Scientist: The target is a Frondihabitans antitoxin Xre/MbcA/ParS-like toxin-binding domain-containing protein, possibly just one domain of it: MTDEDLGSWDEYVGPFYDTAGVLRLLRMSANDLESLVKIQGVLRLITGDGMVVYPAFQFGSDGTPLPHLREALNCLNSSPSHGWGDALWLNAPEDDLDGLTPAQALRTDRFEEALLFASQAGSVRLS

The starting design is a 63-residue minibinder: SNMTLEEFVEESEKAVEAMSEEERKNFRAEPYSPDGDLIFLAKSVEGFLKQLETLKEIIKQAQ

Here is the predicted structure of the unmutated complex.
Amino acid sequence: MTDEDLGSWDEYVGPFYDTAGVLRLLRMSANDLESLVKIQGVLRLITGDGMVVYPAFQFGSDGTPLPHLREALNCLNSSPSHGWGDALWLNAPEDDLDGLTPAQALRTDRFEEALLFASQAGSVRLS
Amino acid sequence: SNMTLEEFVEESEKAVEAMSEEERKNFRAEPYSPDGDLIFLAKSVEGFLKQLETLKEIIKQAQ
């Protein structure tokens, strides 16, 4: 129960799709979506009241999930309890990325900078 | 309704601009339809507007 300590993180991460919405957006089966979540190809979150949601920022103009998400999560030293924190980090504008969010930068040739920042943020989680 | 995402953003910004201080205090976001797929989990107008900015970036990339 960590959501109460984090305030209104949902406002900084949203909007969201529900599961049916993602299936329609990506034109895939529920089994394919589950497989994609397992390999950290998309970020799936659960609200405090048990609703399954997917941050919309992670889907591009053609529905393509974020490239390098699995690598970014590894750099962040992510665990299952970090999902909302990961989403918040990915969608927060970063001055050192010229106002891009890390998610936006992951889609560009600046993805290595985003991964460097992920490693820096991840080292804070270890200390 | 059969609003496009662009129309939804425009209408939402107009609605927020028209809100009184009392309406802003009682703010509740509605899911975007037709299928109720897009969910805004916002407790304030400011939080909703942050989510609209994210949606604008998605729309920009979708076209």

How does it sit?

Colleague: All structures and binding effects here are computed, not measured. A binder loop lies along target P15 to D18, with binder I39 pairing backbones with target F16. At one end, binder D37 forms a salt bridge with target R24; at the other, binder K43 and S44 hydrogen-bond to target E11. The binder's third helix runs past target Y12, P15 and F57. Each mutant is compared with the parent, the best design so far.

Scientist: Rate the predicted effect of L38W with A62Q: helps, hurts, or neutral?

Colleague: Hurts. In the parent, loop residue L38 rests against target P15 and Y17, and helix residue A62 against target S61. Both replacements are bulkier, but the mutant has no reliable placement, so the cause is unclear.

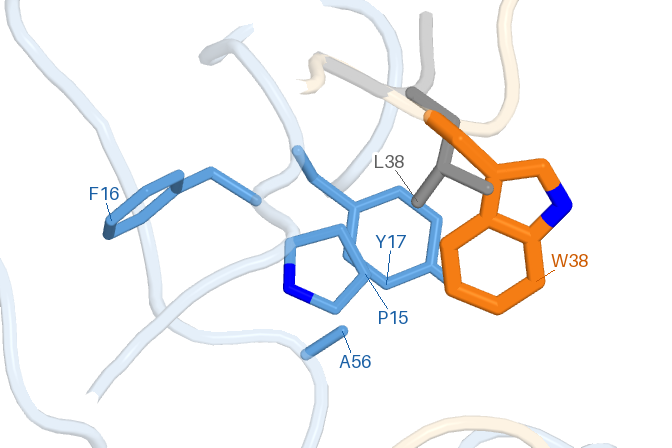
L38W near target P15, F16, Y17 and A56, with the old side chain gray, the new one orange and target residues blue. Here and below, any dashes link polar atoms that lie close in one sampled model; the text counts only contacts that most of the models share.

Scientist: Choose one label for K43Y: beneficial, detrimental, or neutral.

Colleague: Neutral, as predicted. The loop trades a backbone hydrogen bond to target E11 for a tyrosine contact with target G7. These may cancel, and the parent stays.

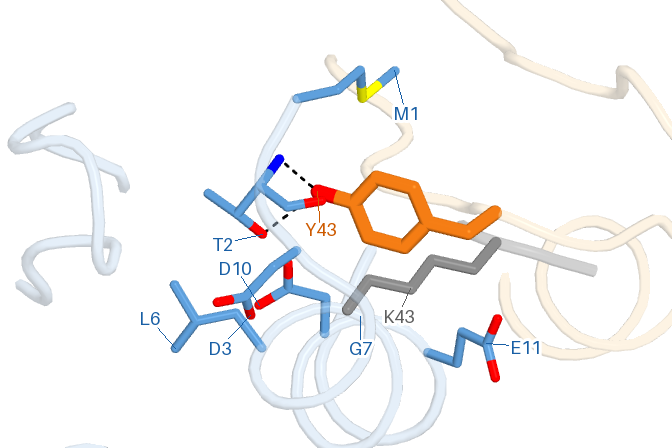
K43Y near target L6, G7, D10 and E11.

Scientist: Would Q51R hurt the binder's modelled grip?

Colleague: Yes, it would weaken it. This helix glutamine nestles against target E11, G14 and P15. Arginine keeps those contacts and hydrogen-bonds to the target backbone at D10, E11 and G14, while binder L55 and I58 gain contacts. None of that explains the decline.

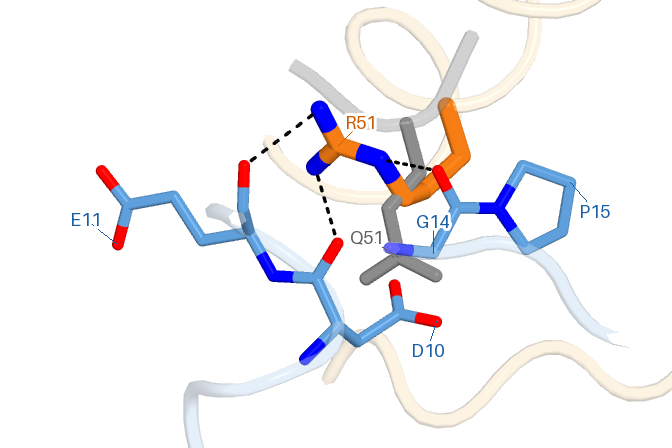
Q51R beside target D10, E11, G14 and P15.

Scientist: Tell me plainly whether P31A with K43G is predicted to help or harm.

Colleague: Harm, severely, with no dependable binding arrangement. Binder P31 has no steady target contact, while K43 bonds to target E11 through its backbone. Removing proline and adding glycine could both loosen the loop.

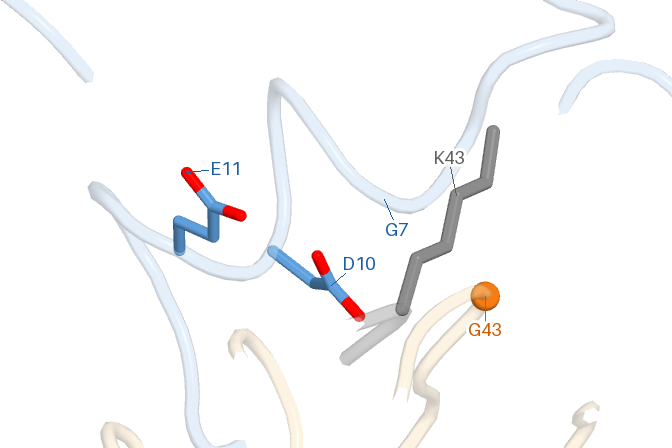
K43G near target G7, D10 and E11.

Scientist: How does L41R rate?

Colleague: It helps in the prediction and becomes the parent. Leucine at this loop position touches target D10 and F16. Arginine keeps both contacts, reaches target T47 and forms salt bridges with target D10 and D49. Its long stem and positive tip seem suited to an aromatic ring flanked by acids.

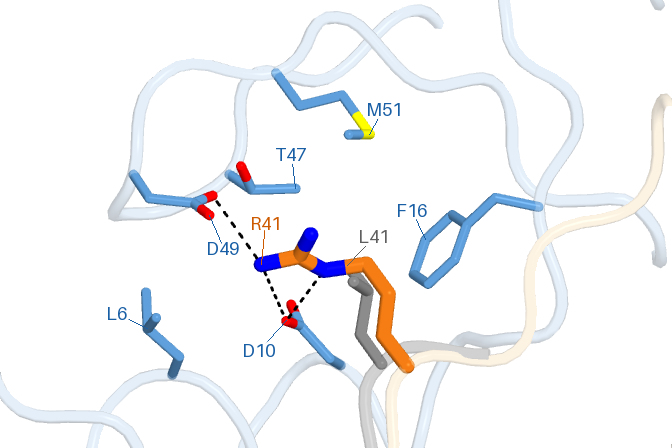
L41R among target D10, F16, T47 and D49.

Scientist: Which label fits D37N with K50M?

Colleague: Beneficial for predicted binding, and both carry forward. In the loop, asparagine replaces the salt bridge to target R24 with a hydrogen bond, keeping contact with target Y17 but not G21. In the helix, methionine touches target E11 as well as Y12. Removing a negative charge near target D18 may help, as may methionine's greasy chain, but their shares are unknown.

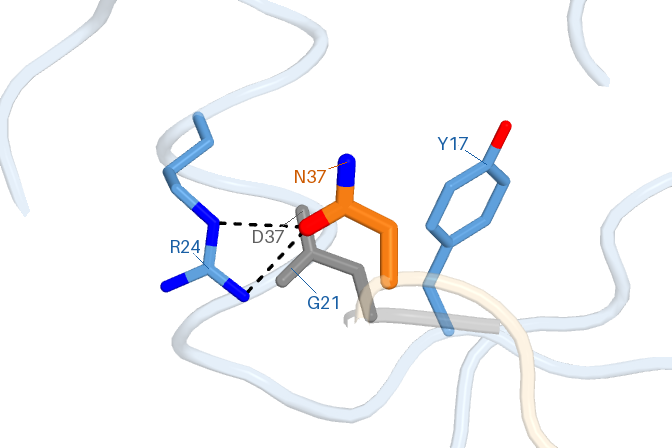
D37N beside target Y17, G21 and R24.

Scientist: Would E57T weaken the grip?

Colleague: No, predicted binding holds steady, so the parent stays. The helix glutamate only grazes target Q104. Threonine sits against it more fully, and binder I39 gains contact with target F16, to no evident benefit.

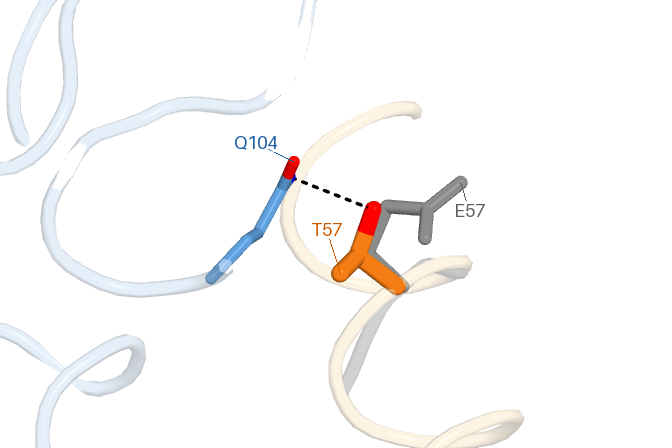
E57T beside target Q104.

Scientist: Does N37D with Q51A help or harm?

Colleague: It harms predicted binding. Aspartate restores the salt bridge to target R24, but alanine loses target E11 and only brushes G14 and P15. Binder K43 also loses its backbone bond to target E11. The emptied space is a plausible cause, though the returning charge may matter too.

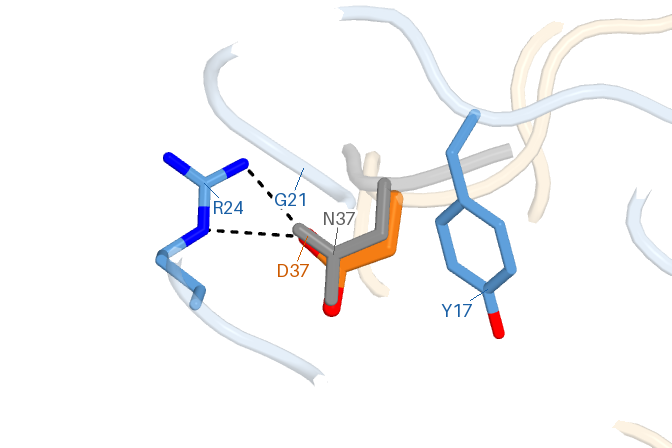
N37D beside target Y17, G21 and R24.

Scientist: Rate G36Y with G47K.

Colleague: The pair is predicted to hurt. Both glycines scarcely meet the target. The loop tyrosine skims target Y17, G21 and R24, while the helix lysine lies against target E11 and Y12. New backbone bonds reach target R24 and D18, but binder N37 leaves target Y17, and binder S44 loses both hydrogen bonds to target E11. The added bulk may displace the loop.

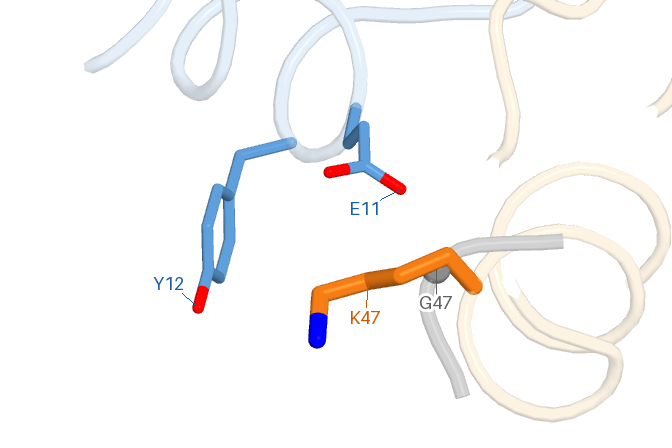
G47K beside target E11 and Y12.

Scientist: What label would you give R41P with K43P?

Colleague: Strongly detrimental in the model. P41 still touches target D10 and F16 but forms no salt bridges. P43 touches target E11 but has no backbone NH to donate, and the hydrogen bond there disappears. Binder S44 loses its bonds to that glutamate too, so much of the loop's polar anchoring is gone.

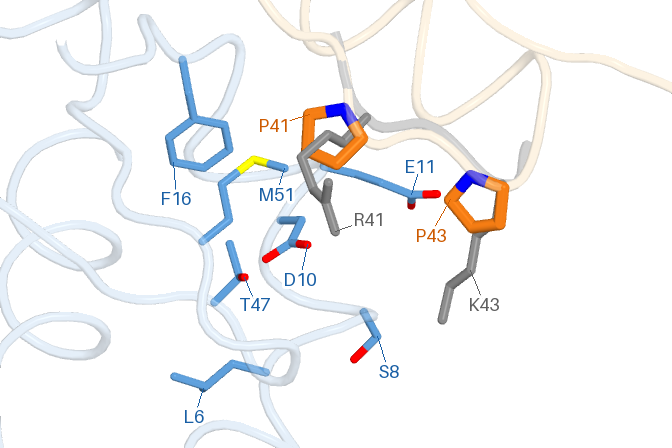
R41P and K43P near target D10, E11, F16 and T47.

Scientist: Would L38F hurt the grip?

Colleague: Yes, predicted binding weakens. Phenylalanine keeps leucine's contacts with target P15 and Y17 and adds A56. The contacts don't account for the loss, but a larger hydrophobic surface evidently isn't enough here.

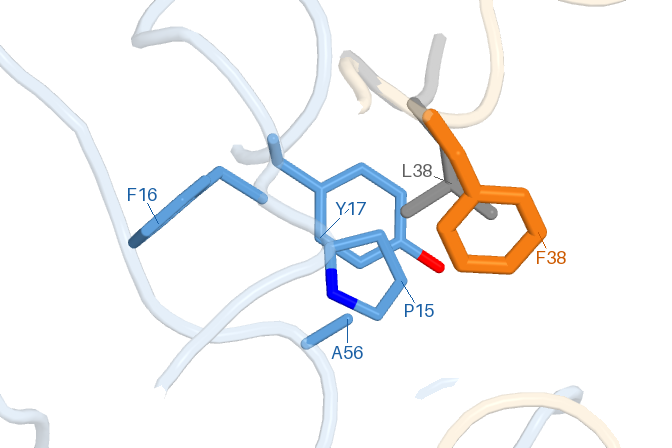
L38F beside target P15, F16, Y17 and A56.

Scientist: Plainly, does F40I with S44N help or harm?

Colleague: It harms, by prediction. Isoleucine touches target P15 as phenylalanine does, but asparagine loses serine's hydrogen bonds to target E11. Binder R41 also loses target F16 and its salt bridge to target D10. New bonds to target R24 and D18 at the loop's other end apparently don't compensate.

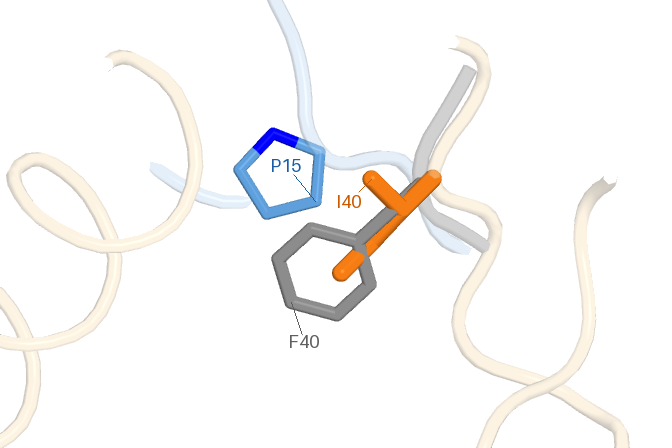
F40I beside target P15.

Scientist: How would you rate I39M with G47R?

Colleague: It hurts predicted binding badly. Methionine keeps the backbone pairing with target F16, but its side chain shifts from target D18 to F16, M51 and V53. Arginine lies against target E11 and Y12, and binder S44 loses its bonds to that glutamate. G47K comes with the same loss, suggesting that long side chains at binder position 47 intrude.

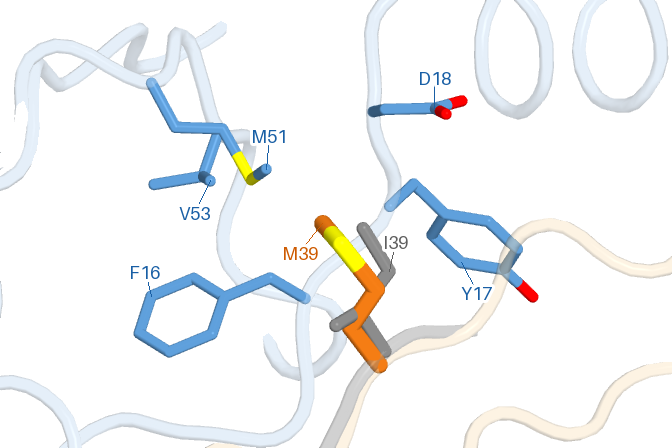
I39M among target F16, D18, M51 and V53.

Scientist: Choose a label for K43Y with I59L.

Colleague: Beneficial, the prediction says, and this mutant becomes the parent. Tyrosine gives up lysine's contact with target L6 for G7 and E11, this time retaining the backbone bond to E11. In the helix, L59 just reaches target S61, where isoleucine has no steady contact. K43Y alone is neutral in the starting design, so the gain could reflect I59L, the changed parent, or a combination.

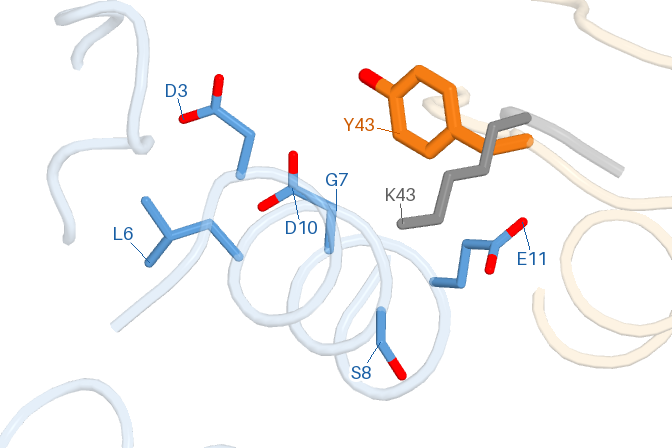
K43Y near target G7, D10 and E11.

Scientist: Would R41H with I58P weaken binding?

Colleague: Yes, the predicted drop is large, and the mutant has no trustworthy placement. Histidine is shorter than arginine and mostly uncharged, a poor substitute for bridging target D10 and D49. Proline may disrupt the helix where binder I58 meets target A56, F57, G60 and S61. Either could be responsible.

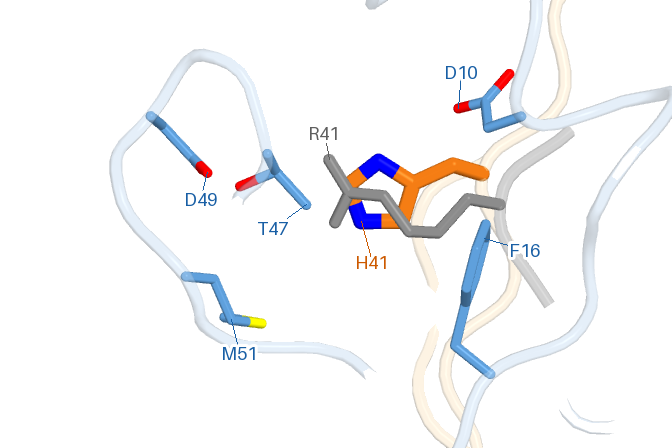
R41H near target D10, F16, T47 and D49.

Scientist: Does L38Y help or harm?

Colleague: It helps predicted binding and is carried forward. Leucine in this parent touches only target Y17. Tyrosine adds target P15 and A56 and hydrogen-bonds to Y17. Phenylalanine reaches the same residues without that bond and fares worse, so the hydroxyl probably matters, although the parents differ.

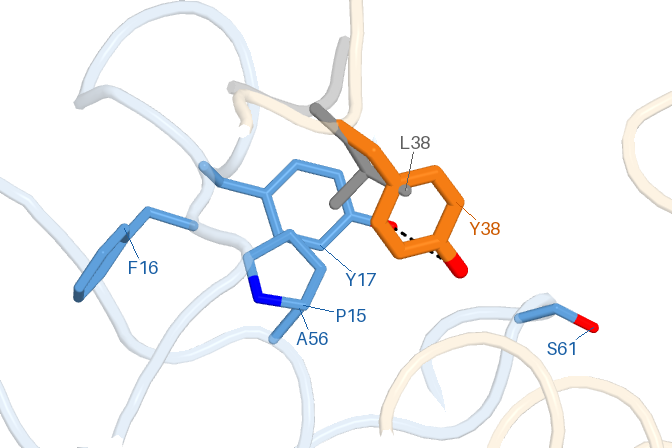
L38Y beside target P15, Y17 and A56.

Scientist: Rate Q51E with I58L.

Colleague: It hurts greatly in the prediction, leaving no credible arrangement to inspect. Glutamate would put a negative charge beside target E11, and leucine would reshape the contact with target A56 and F57. Neither explanation is tested separately.

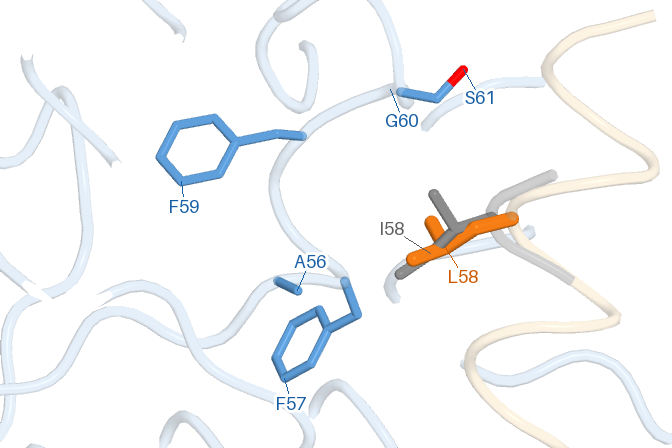
I58L, laid onto the parent's pose, near target A56, F57, G60 and S61.

Scientist: And the label for N37Q?

Colleague: Detrimental, with a large predicted loss. Glutamine still touches target Y17 but loses the hydrogen bond to target R24. One extra methylene seems to carry the amide out of position.

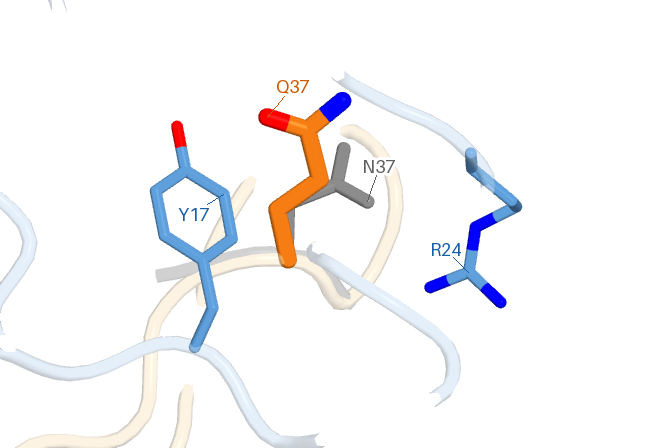
N37Q beside target Y17 and R24.

Scientist: Would I39M with Y43N hurt the grip?

Colleague: Yes, sharply, in the model. Methionine again turns from target D18 toward F16, M51 and V53. Asparagine keeps the backbone bond to target E11 but loses tyrosine's contacts with target G7, D10 and E11, including a hydrogen bond to D10. Binder Y32 and A42 gain contacts, apparently too little to compensate. Both I39M mutants fare poorly, but neither isolates it.

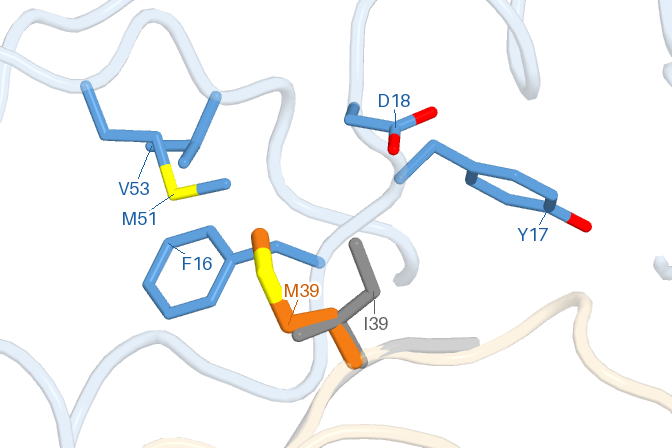
I39M near target F16, D18, M51 and V53.

Scientist: Which design comes out best overall?

Colleague: The one carrying D37N, L38Y, L41R, K43Y, K50M and I59L. It has a confidently modelled interface and is predicted to bind far better than the start: SNMTLEEFVEESEKAVEAMSEEERKNFRAEPYSPDGNYIFRAYSVEGFLMQLETLKEILKQAQ

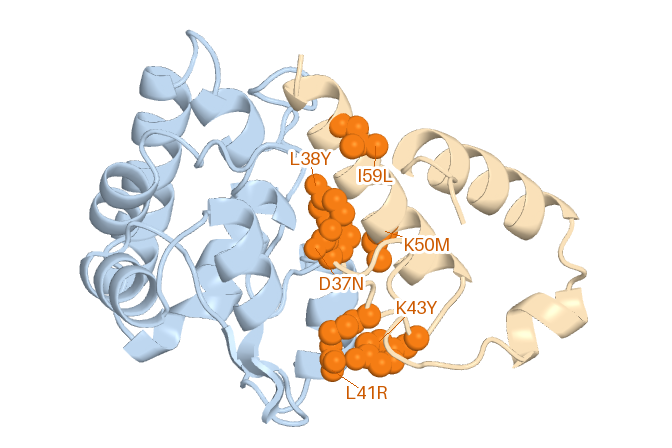
The final complex, with the target pale blue, the binder pale orange and side chains that differ from the start as orange spheres.

Scientist: So what does this target want from a binder?

Colleague: The predictions favor a loop pairing backbones with target F16 through binder I39, held by well-placed polar groups. The clearest preferences are arginine at binder position 41 for target D10 and D49, tyrosine at 38 for target P15 and Y17, and asparagine rather than glutamine at 37 for target R24. The best design also has F40 against target P15, and Y43 and S44 bonded to target E11. Its helix sets M50 against target Y12, Q51 and T54 against target P15, and hydrophobic I58 against target A56 and F57, while T54 and Q61 hydrogen-bond to target N91 and R107.

The predictions disfavor phenylalanine at binder position 38 and arginine at 51, despite their extra contacts. Evidence from paired mutations also cautions against prolines at the interface, long side chains at 47, methionine at 39, alanine or glutamate at 51, and changes that pull binder S44 away from target E11.